A phenylalanine on a helix of GspM, a type II secretion system protein of the Burkholderia cepacia complex, lay within the site engaged by the nanobody described here. All structures and outcomes below are model predictions rather than experimental measurements.

Target sequence: QMTEQANEARSLAAAAQGVAPTGIALRDALTSSLSDHGFAAAQVQVVGNGVQIPLKNAAFPAWTQWVDDVRKQFKVQVAEAHATALKEDGQVDLTVVMQPSSANNK

Starting nanobody: QVQLQESGGGLVQAGGSLRLSCAASGSISSFDLLGWYRQAPGKQRELVAVILFGAIDYADSVKGRFTISRDNAKNTVYLQMDSLRPEDTAVYYCNARRFTARGGDYWGQGTQVTVSS

The two are predicted to dock like this:
């Protein structure tokens, strides 16, 4: 079993060659990216070739910026998202499904 | 490239209503997120209302007073603002985003809403 850093490096190399990471590699890459963007508590769950990410008490603008960053970096897209506003303005609970863009070439 | 143009802002007395429109230069049906943000002087821009993958949500401060809607045939997003308060005074911005590989993050130039006491 490869380390998280080794898996992240392979995911970045694959994305640079136009190959989207999938499954476990995608999970590991997005876990590291989420931590770097202040979502360190997020638990990325593998679902098929993609992932499901529950986010508690997330700043919505920070989440949208993170999505834009990883879309470019890893060639992934959001397939589904559900947000529930929290009492604090701008804070949401989110469930996000992401998948490799090459698997859904839209 | 999509251009967004807000309209409908202005001066209104507290308790009054305004309807903001955001006209897009192209189809809005492809966007995953359609939203309204506002920025008061000296404050950060904040989310007011959003349609995200078809589901609607609001900032707590505007729930029950503001309603977001869309008209895909007119490529327009609306914000109906009722029971306006002086603290709603801000520049209101429309935003449209795609989260697909195609991408896209488009903003209007904003429309001023001023609520007098």
């Amino acid at each position: 079993q490869m380390t998280e850093q080794a898996n992240e490096a392979r995911s970045l190399a694959a994305a640079a060659q136009g190959v989207a990471p999938t499954g476990i590699a995608l999970r590991d890459a997005l876990t590291s990216s989420l931590s770097d963007h202040g979502f360190a508590a997020a638990q990325v769950q593998v679902v098929g070739n993609g992932v499901q990410i529950p986010l508690k008490n997330a700043a919505f603008p920070a989440w949208t910026q993170w999505v834009d960053d990883v879309r470019k970096q890893f060639k992934v897209q959001v397939a589904e998202a559900h947000a529930t506003a929290l009492k604090e303005d701008g804070q949401v609970d989110l469930t996000v499904v992401m998948q490799p863009s090459s698997a859904n070439n839209k | 490239q999509v251009q967004l143009q807000e309209s409908g802002g202005g001066l209104v007395q507290a308790g009054g209503s305004l309807r903001l429109s955001c006209a897009a230069s192209g189809s809005i049906s492809s966007f995953d997120l359609l939203g309204w943000y506002r920025q008061a002087p000296g404050k950060q821009r904040e989310l007011v209302a959003v349609i995200l993958f078809g589901a609607i949500d609001y900032a707590d401060s505007v729930k029950g007073r503001f309603t977001i809607s869309r008209d895909n045939a007119k490529n327009t997003v609306y914000l109906q603002m009722d029971s306006l308060r002086p603290e709603d005074t801000a520049v209101y911005y429309c935003n449209a985003r795609r989260f697909t590989a195609r991408g896209g993050d488009y903003w209007g130039q904003g429309t001023q809403v001023t609520v007098s006491s």

Residues are numbered sequentially along each chain. That phenylalanine, target Phe60, was initially met by binder Leu33 and Leu47, while CDR2 lay against the target's strands and CDR3 reached helical Arg71. Each trial modified the working design, the best found up to that point.

## Trial 1: A101V

Binder Ala101, in CDR3, hydrogen-bonded to target Arg71 through its backbone. As a result of A101V, predicted affinity increased, and the edit was kept. Valine preserved that bond and added packing against target Lys75, Val76 and Ser101, probably reaching surface that alanine left uncovered. Binder Arg102 also gained a backbone bond to Arg71.

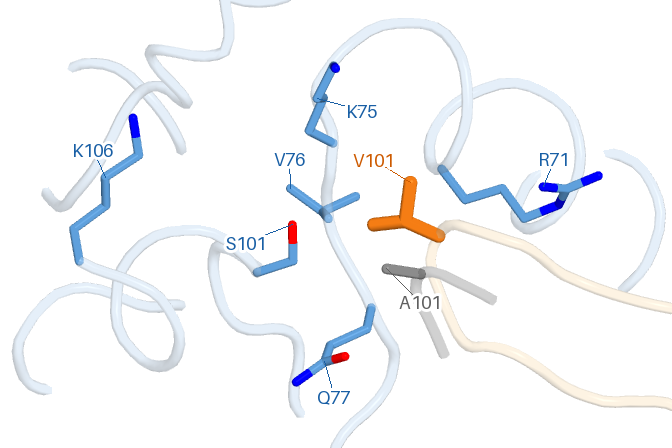
A101V near target Arg71, Lys75 and Val76, with the old side chain gray, the new one orange and target residues blue. Here and below, any dashes link polar atoms that lie close in one sampled model; the discussion ignores those that don't recur across predictions.

## Trial 2: D57S

In CDR2, Asp57 packed against target Thr84 and hydrogen-bonded to the Ala85 backbone. Predicted binding for D57S weakened relative to the working design, and the edit was dropped. Serine only grazed target Gly90 and was perhaps too small to cover this strand.

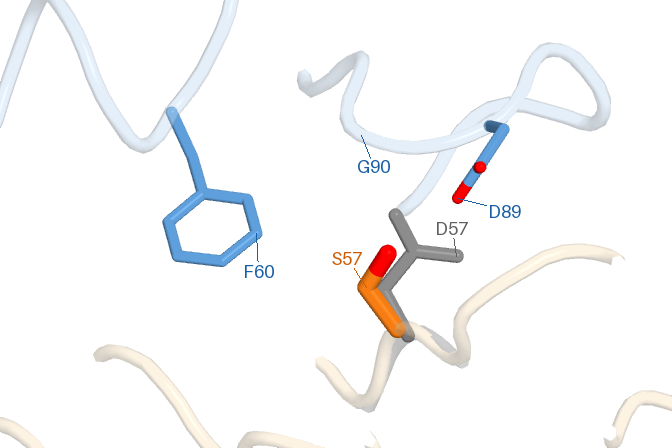
D57S with target Phe60, Asp89 and Gly90, the old binder overlaid on the new pose.

## Trial 3: L52E

Leu52 of CDR2 rested against target Ala81. With L52E, the binder was predicted to bind far less tightly, so leucine stayed. No reliable pose emerged, plausibly because a carboxylate is costly to bury against nonpolar surface.

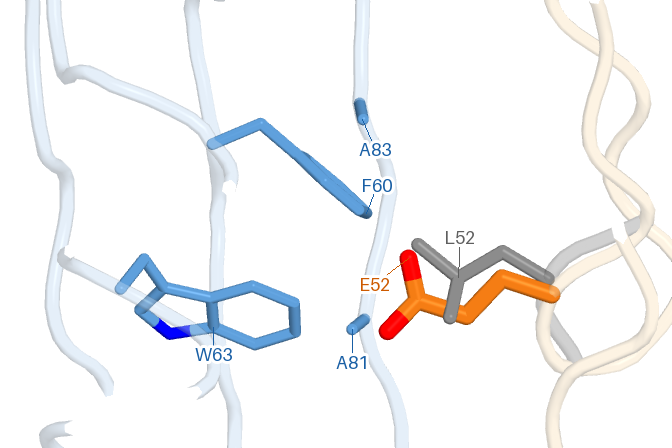
L52E placed on the earlier pose, with target Phe60, Trp63, Ala81 and Ala83.

## Trial 4: Y58N

Tyr58 of CDR2 made only glancing contact with target Ala85. The computed change in binding for Y58N was an increase, and the edit was adopted. Asparagine was equally peripheral, although binder Asp57 recovered packing on Ala85 that it had lost in trial 1. Any benefit was probably indirect.

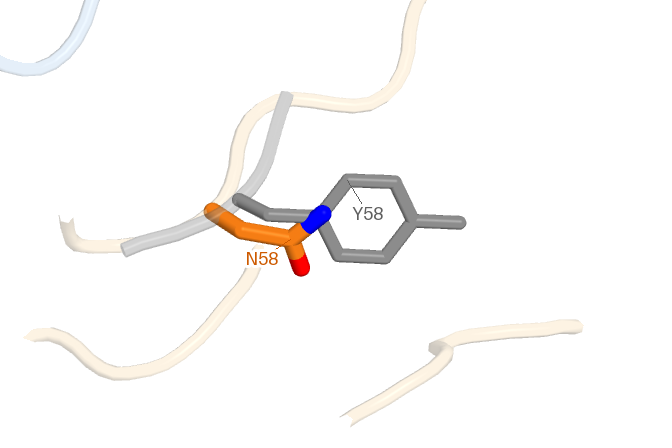
Y58N, with no target residue near enough to be drawn.

## Trial 5: T100G

Thr100 of CDR3 brushed target Arg71, Val76 and Gln77. After T100G, predicted affinity held about level, and the working design was unchanged. The pose shifted: the glycine backbone hydrogen-bonded to target Asp68, and binder Asp32 formed a salt bridge with Arg71. Binder Phe53 and Asp57 lost some strand packing, which may have offset the gains.

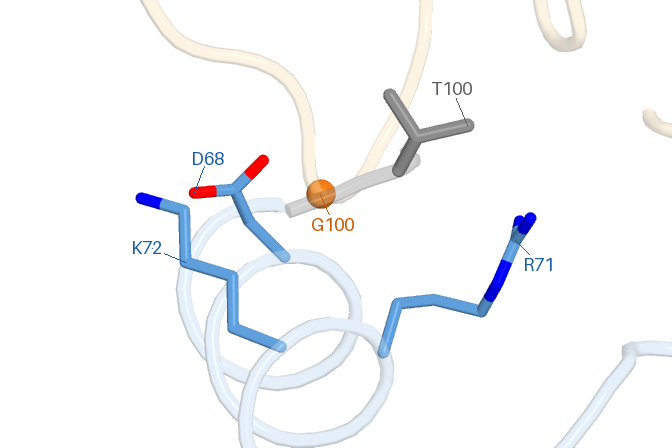
T100G with target Asp68, Arg71 and Lys72, the old binder overlaid on the new pose.

## Trial 6: R102H+G103A

In CDR3, the Arg102 backbone bonded to target Arg71, which Gly103 just reached. The prediction for R102H+G103A was much weaker binding than for the working design, and both edits were discarded. Ala103 packed on Arg71, but His102 made no lasting contact, and the shifted pose cost binder Leu52 and Phe53 strand packing. The edits' separate effects were unresolved.

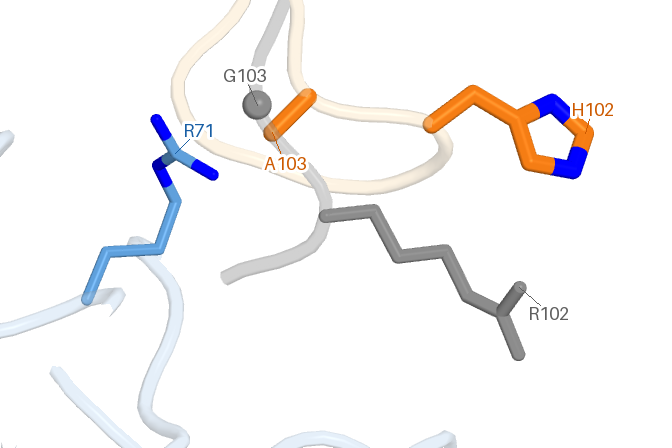
R102H+G103A beside target Arg71, the old binder overlaid on the new pose.

## Trial 7: A59T

Ala59 of CDR2 lightly touched target Ala85 and Asp89. With A59T, the modelled binder held the target about as tightly, and alanine was retained. Threonine added only a faint contact with target Gly90, consistent with a position at the rim.

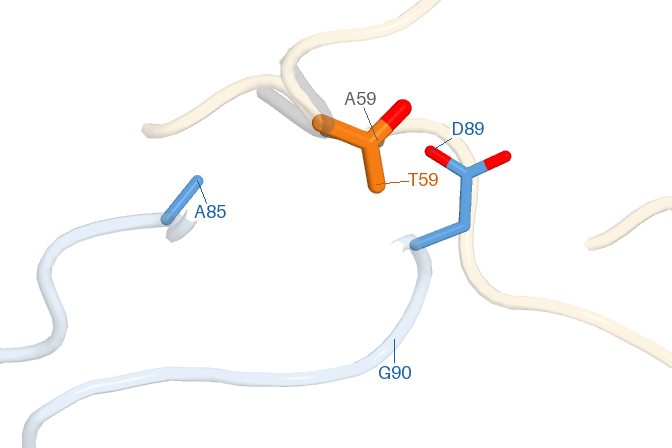
A59T near target Ala85, Asp89 and Gly90.

## Trial 8: T100S

Binder Thr100 still skirted target Arg71, Val76 and Gln77. The computed effect of T100S was a large decrease in binding, and it was rejected. Serine remained marginal, while binder Phe53, Phe99 and Arg102 lost contacts with target Ala79, Thr64 and Arg71, respectively. Because glycine had been tolerated, lost bulk could not explain this; altered loop conformation might.

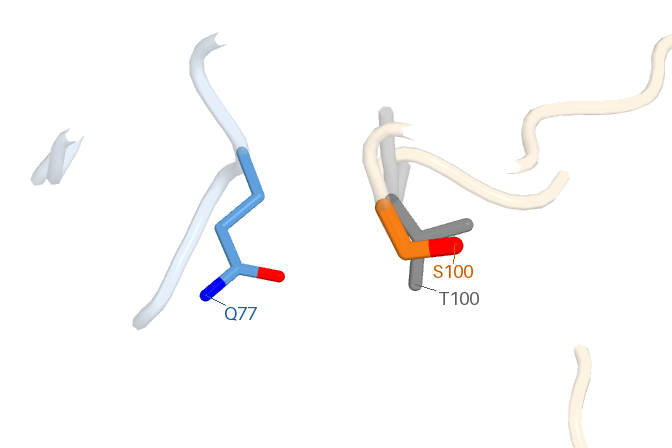
T100S beside target Gln77.

## Trial 9: V101S

Binder Val101 packed against target Lys75 and Val76, with its backbone bonded to Arg71. As a result of V101S, predicted affinity fell, so valine remained. Serine kept that bond but lost the packing, and binder Arg102 released Arg71. This suggested that valine's compact nonpolar side chain mattered in this pose.

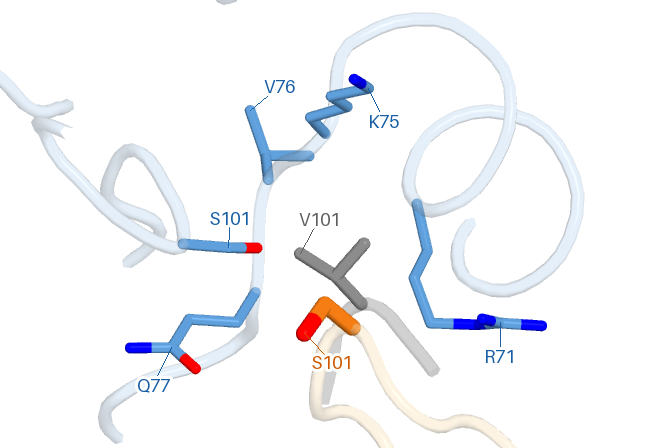
V101S with target Arg71, Lys75 and Val76.

## Trial 10: F53L+T100V

Phe53 of CDR2 lay along target Val78 through Ala81, whereas binder Thr100 sat loosely by Arg71, Val76 and Gln77. Predicted binding for F53L+T100V fell far below that of the working design, and neither edit was kept. The complex could not be modelled with confidence. Removing a flat ring from the strand was a plausible cause, but T100V could also have been responsible.

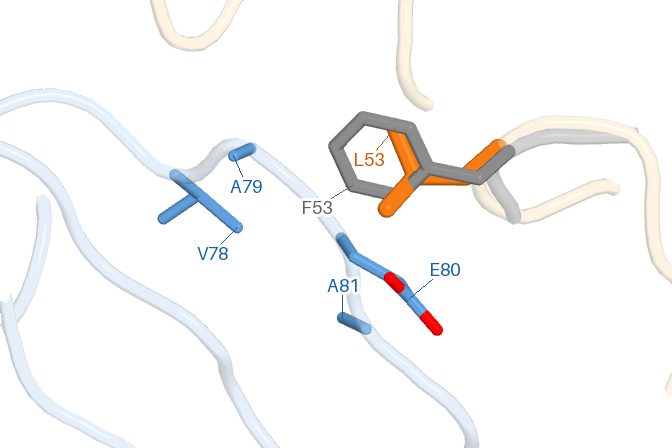
F53L placed on the earlier pose, with target Val78, Ala79, Glu80 and Ala81.

## Trial 11: A55S+D57L

In CDR2, Ala55 had no stable target contact, while Asp57 packed on target Thr84 and Ala85 and bonded to the latter's backbone. With A55S+D57L, the binder was expected to bind more tightly, and both edits were carried forward. Ser55 remained unengaged. Leu57 gave up the hydrogen bond but extended its packing to target Phe60, Ala83 and Val92. Covering this hydrophobic patch probably helped, although neither edit was tested alone.

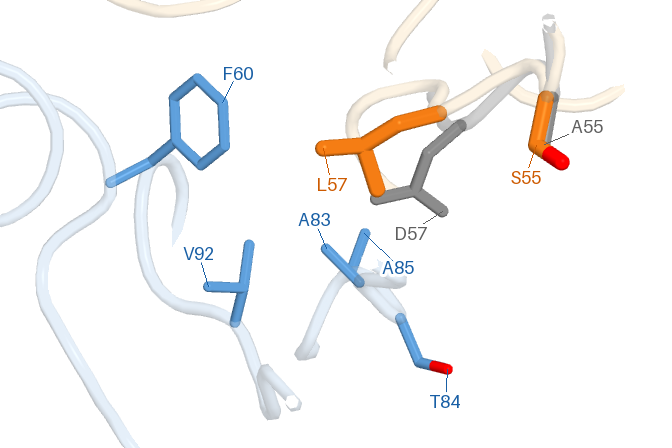
A55S+D57L with target Phe60, Ala83, Thr84, Ala85 and Val92.

## Trial 12: S55K

Binder Ser55 had no consistent partner on the target. The computed change in binding for S55K was negligible, and serine stayed. Lysine merely brushed target His82, suggesting that it remained mostly in solvent.

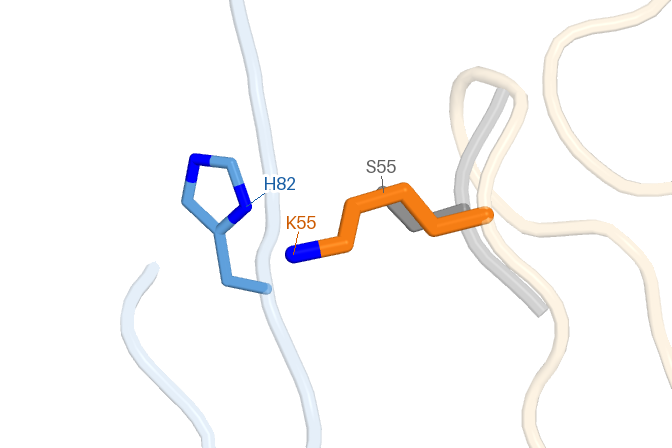
S55K beside target His82.

## Trial 13: F99V

Phe99 of CDR3 packed against target Trp63, Thr64, Val67 and Val78, and paired with the Val78 backbone. As a result of F99V, predicted affinity dropped sharply, and the edit was abandoned. No dependable pose was found. Valine was probably too short to bridge helix and strand as the ring had.

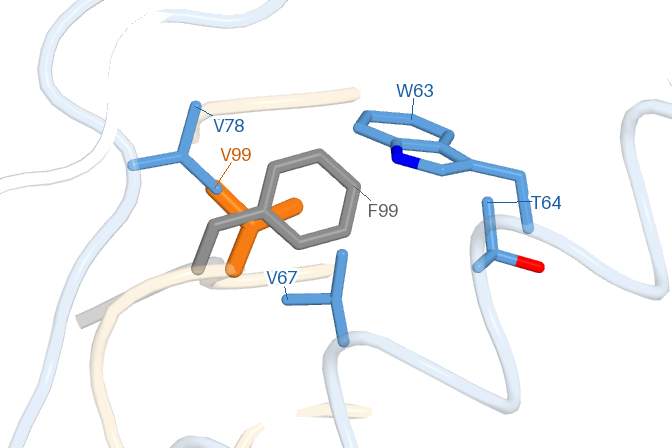
F99V placed on the earlier pose, with target Trp63, Thr64, Val67 and Val78.

## Trial 14: L33K+G103Y

Leu33 of CDR1 packed on target Phe60, and Gly103 of CDR3 grazed target Arg71. The prediction for L33K+G103Y was far weaker binding than for the working design, which was left unchanged. The variant had no trustworthy pose. A charge against Phe60, a bulky ring in CDR3, or both could have disrupted the fit.

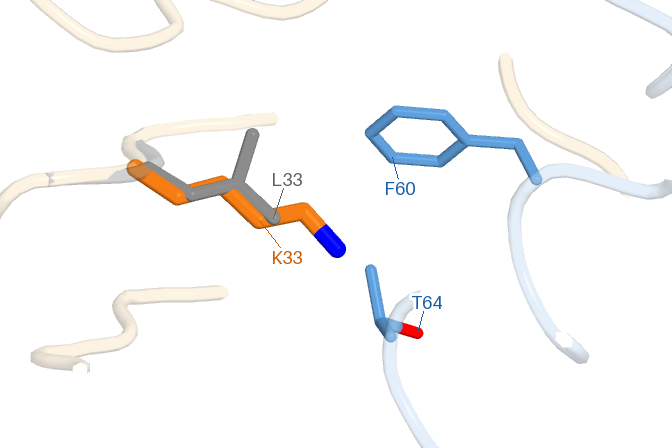
L33K placed on the earlier pose, with target Phe60 and Thr64.

## Trial 15: T100G

Binder Thr100, still lightly touching target Arg71, Val76 and Gln77, was again replaced by glycine, now alongside Ser55 and Leu57. With T100G, the binder was predicted to bind more tightly, and the edit was accepted. The pose shifted as before, the Gly100 backbone bonding to target Asp68 and binder Asp32 pairing with Arg71. Binder Leu52 moved from target Ala81 to Trp63, Phe53 lost some strand packing, and Ser55 hydrogen-bonded to the Ala81 backbone and His82. The edited CDR2 may have suited this pose better than its predecessor in trial 5.

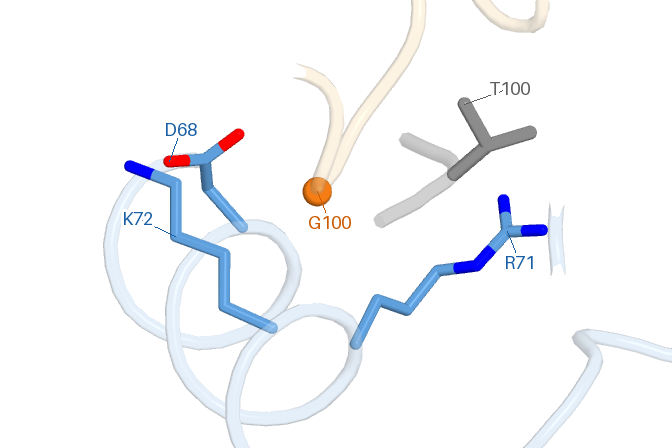
T100G with target Asp68, Arg71 and Lys72, the old binder overlaid on the new pose.

## Trial 16: V101Y

In the shifted pose, binder Val101 only skimmed target Asp68. The computed effect of V101Y was a large loss of binding, and valine was retained. Tyrosine packed on target Lys75 and restored the backbone bond to Arg71, but the pose moved again, breaking binder Asp32's salt bridge and Ser55's hydrogen bonds. Accommodating the large ring probably cost more than it returned.

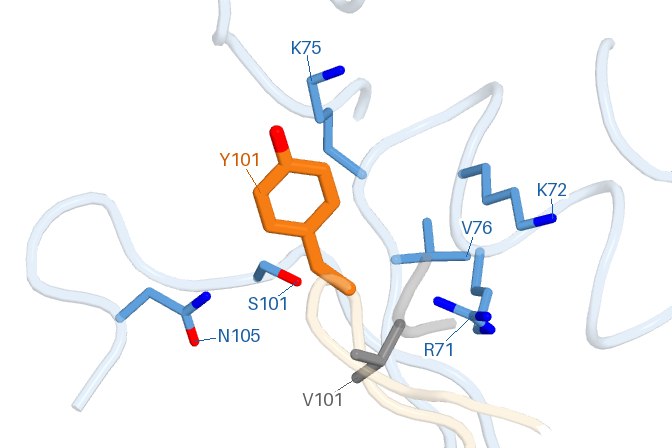
V101Y with target Arg71, Lys75 and Val76, the old binder overlaid on the new pose.

## Final design and target preferences

The best design, from trial 15, carried A55S+D57L+Y58N+T100G+A101V. It was predicted to bind far better than the starting nanobody, with a confidently modelled interface.

Final sequence: QVQLQESGGGLVQAGGSLRLSCAASGSISSFDLLGWYRQAPGKQRELVAVILFGSILNADSVKGRFTISRDNAKNTVYLQMDSLRPEDTAVYYCNARRFGVRGGDYWGQGTQVTVSS

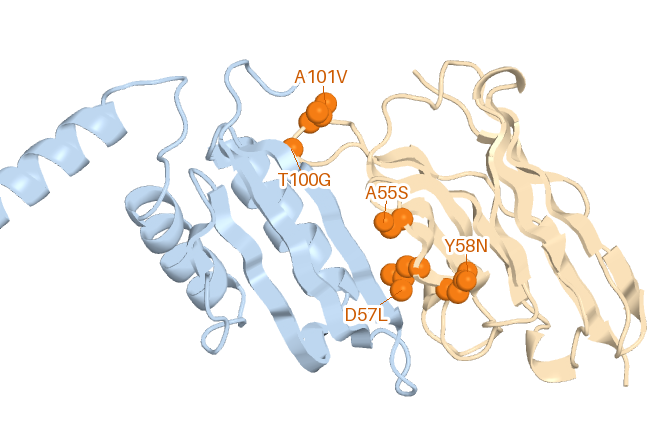
The final complex, with the target pale blue, the binder pale orange and side chains differing from the start as orange spheres.

The predictions favored hydrophobic cover around target Phe60, supplied by binder Leu33, Leu47, Leu52 and Leu57, the last extending to target Ala83 through Ala85 and Val92. Aromatic rings completed the core, with binder Phe53 on target Val78 and Ala81, and Phe99 on helical Thr64, Val67 and Asp68.

Around that core, the favored design paired binder Asp32 with target Arg71, the small polar Ser55 with Ala81 and His82, and the Gly100 backbone with Asp68. Glycine helped only once A55S+D57L was present. Valine was the preferred residue tested at binder position 101, and asparagine outperformed tyrosine at 58 without clear contacts of its own.

The predictions argued against a negative charge at binder position 52, a smaller side chain at 99, serine at 57, 100 or 101, and tyrosine at 101. Changes at 33, 53, 102 and 103 also fared poorly, but were tested only in pairs and warrant caution rather than exclusion.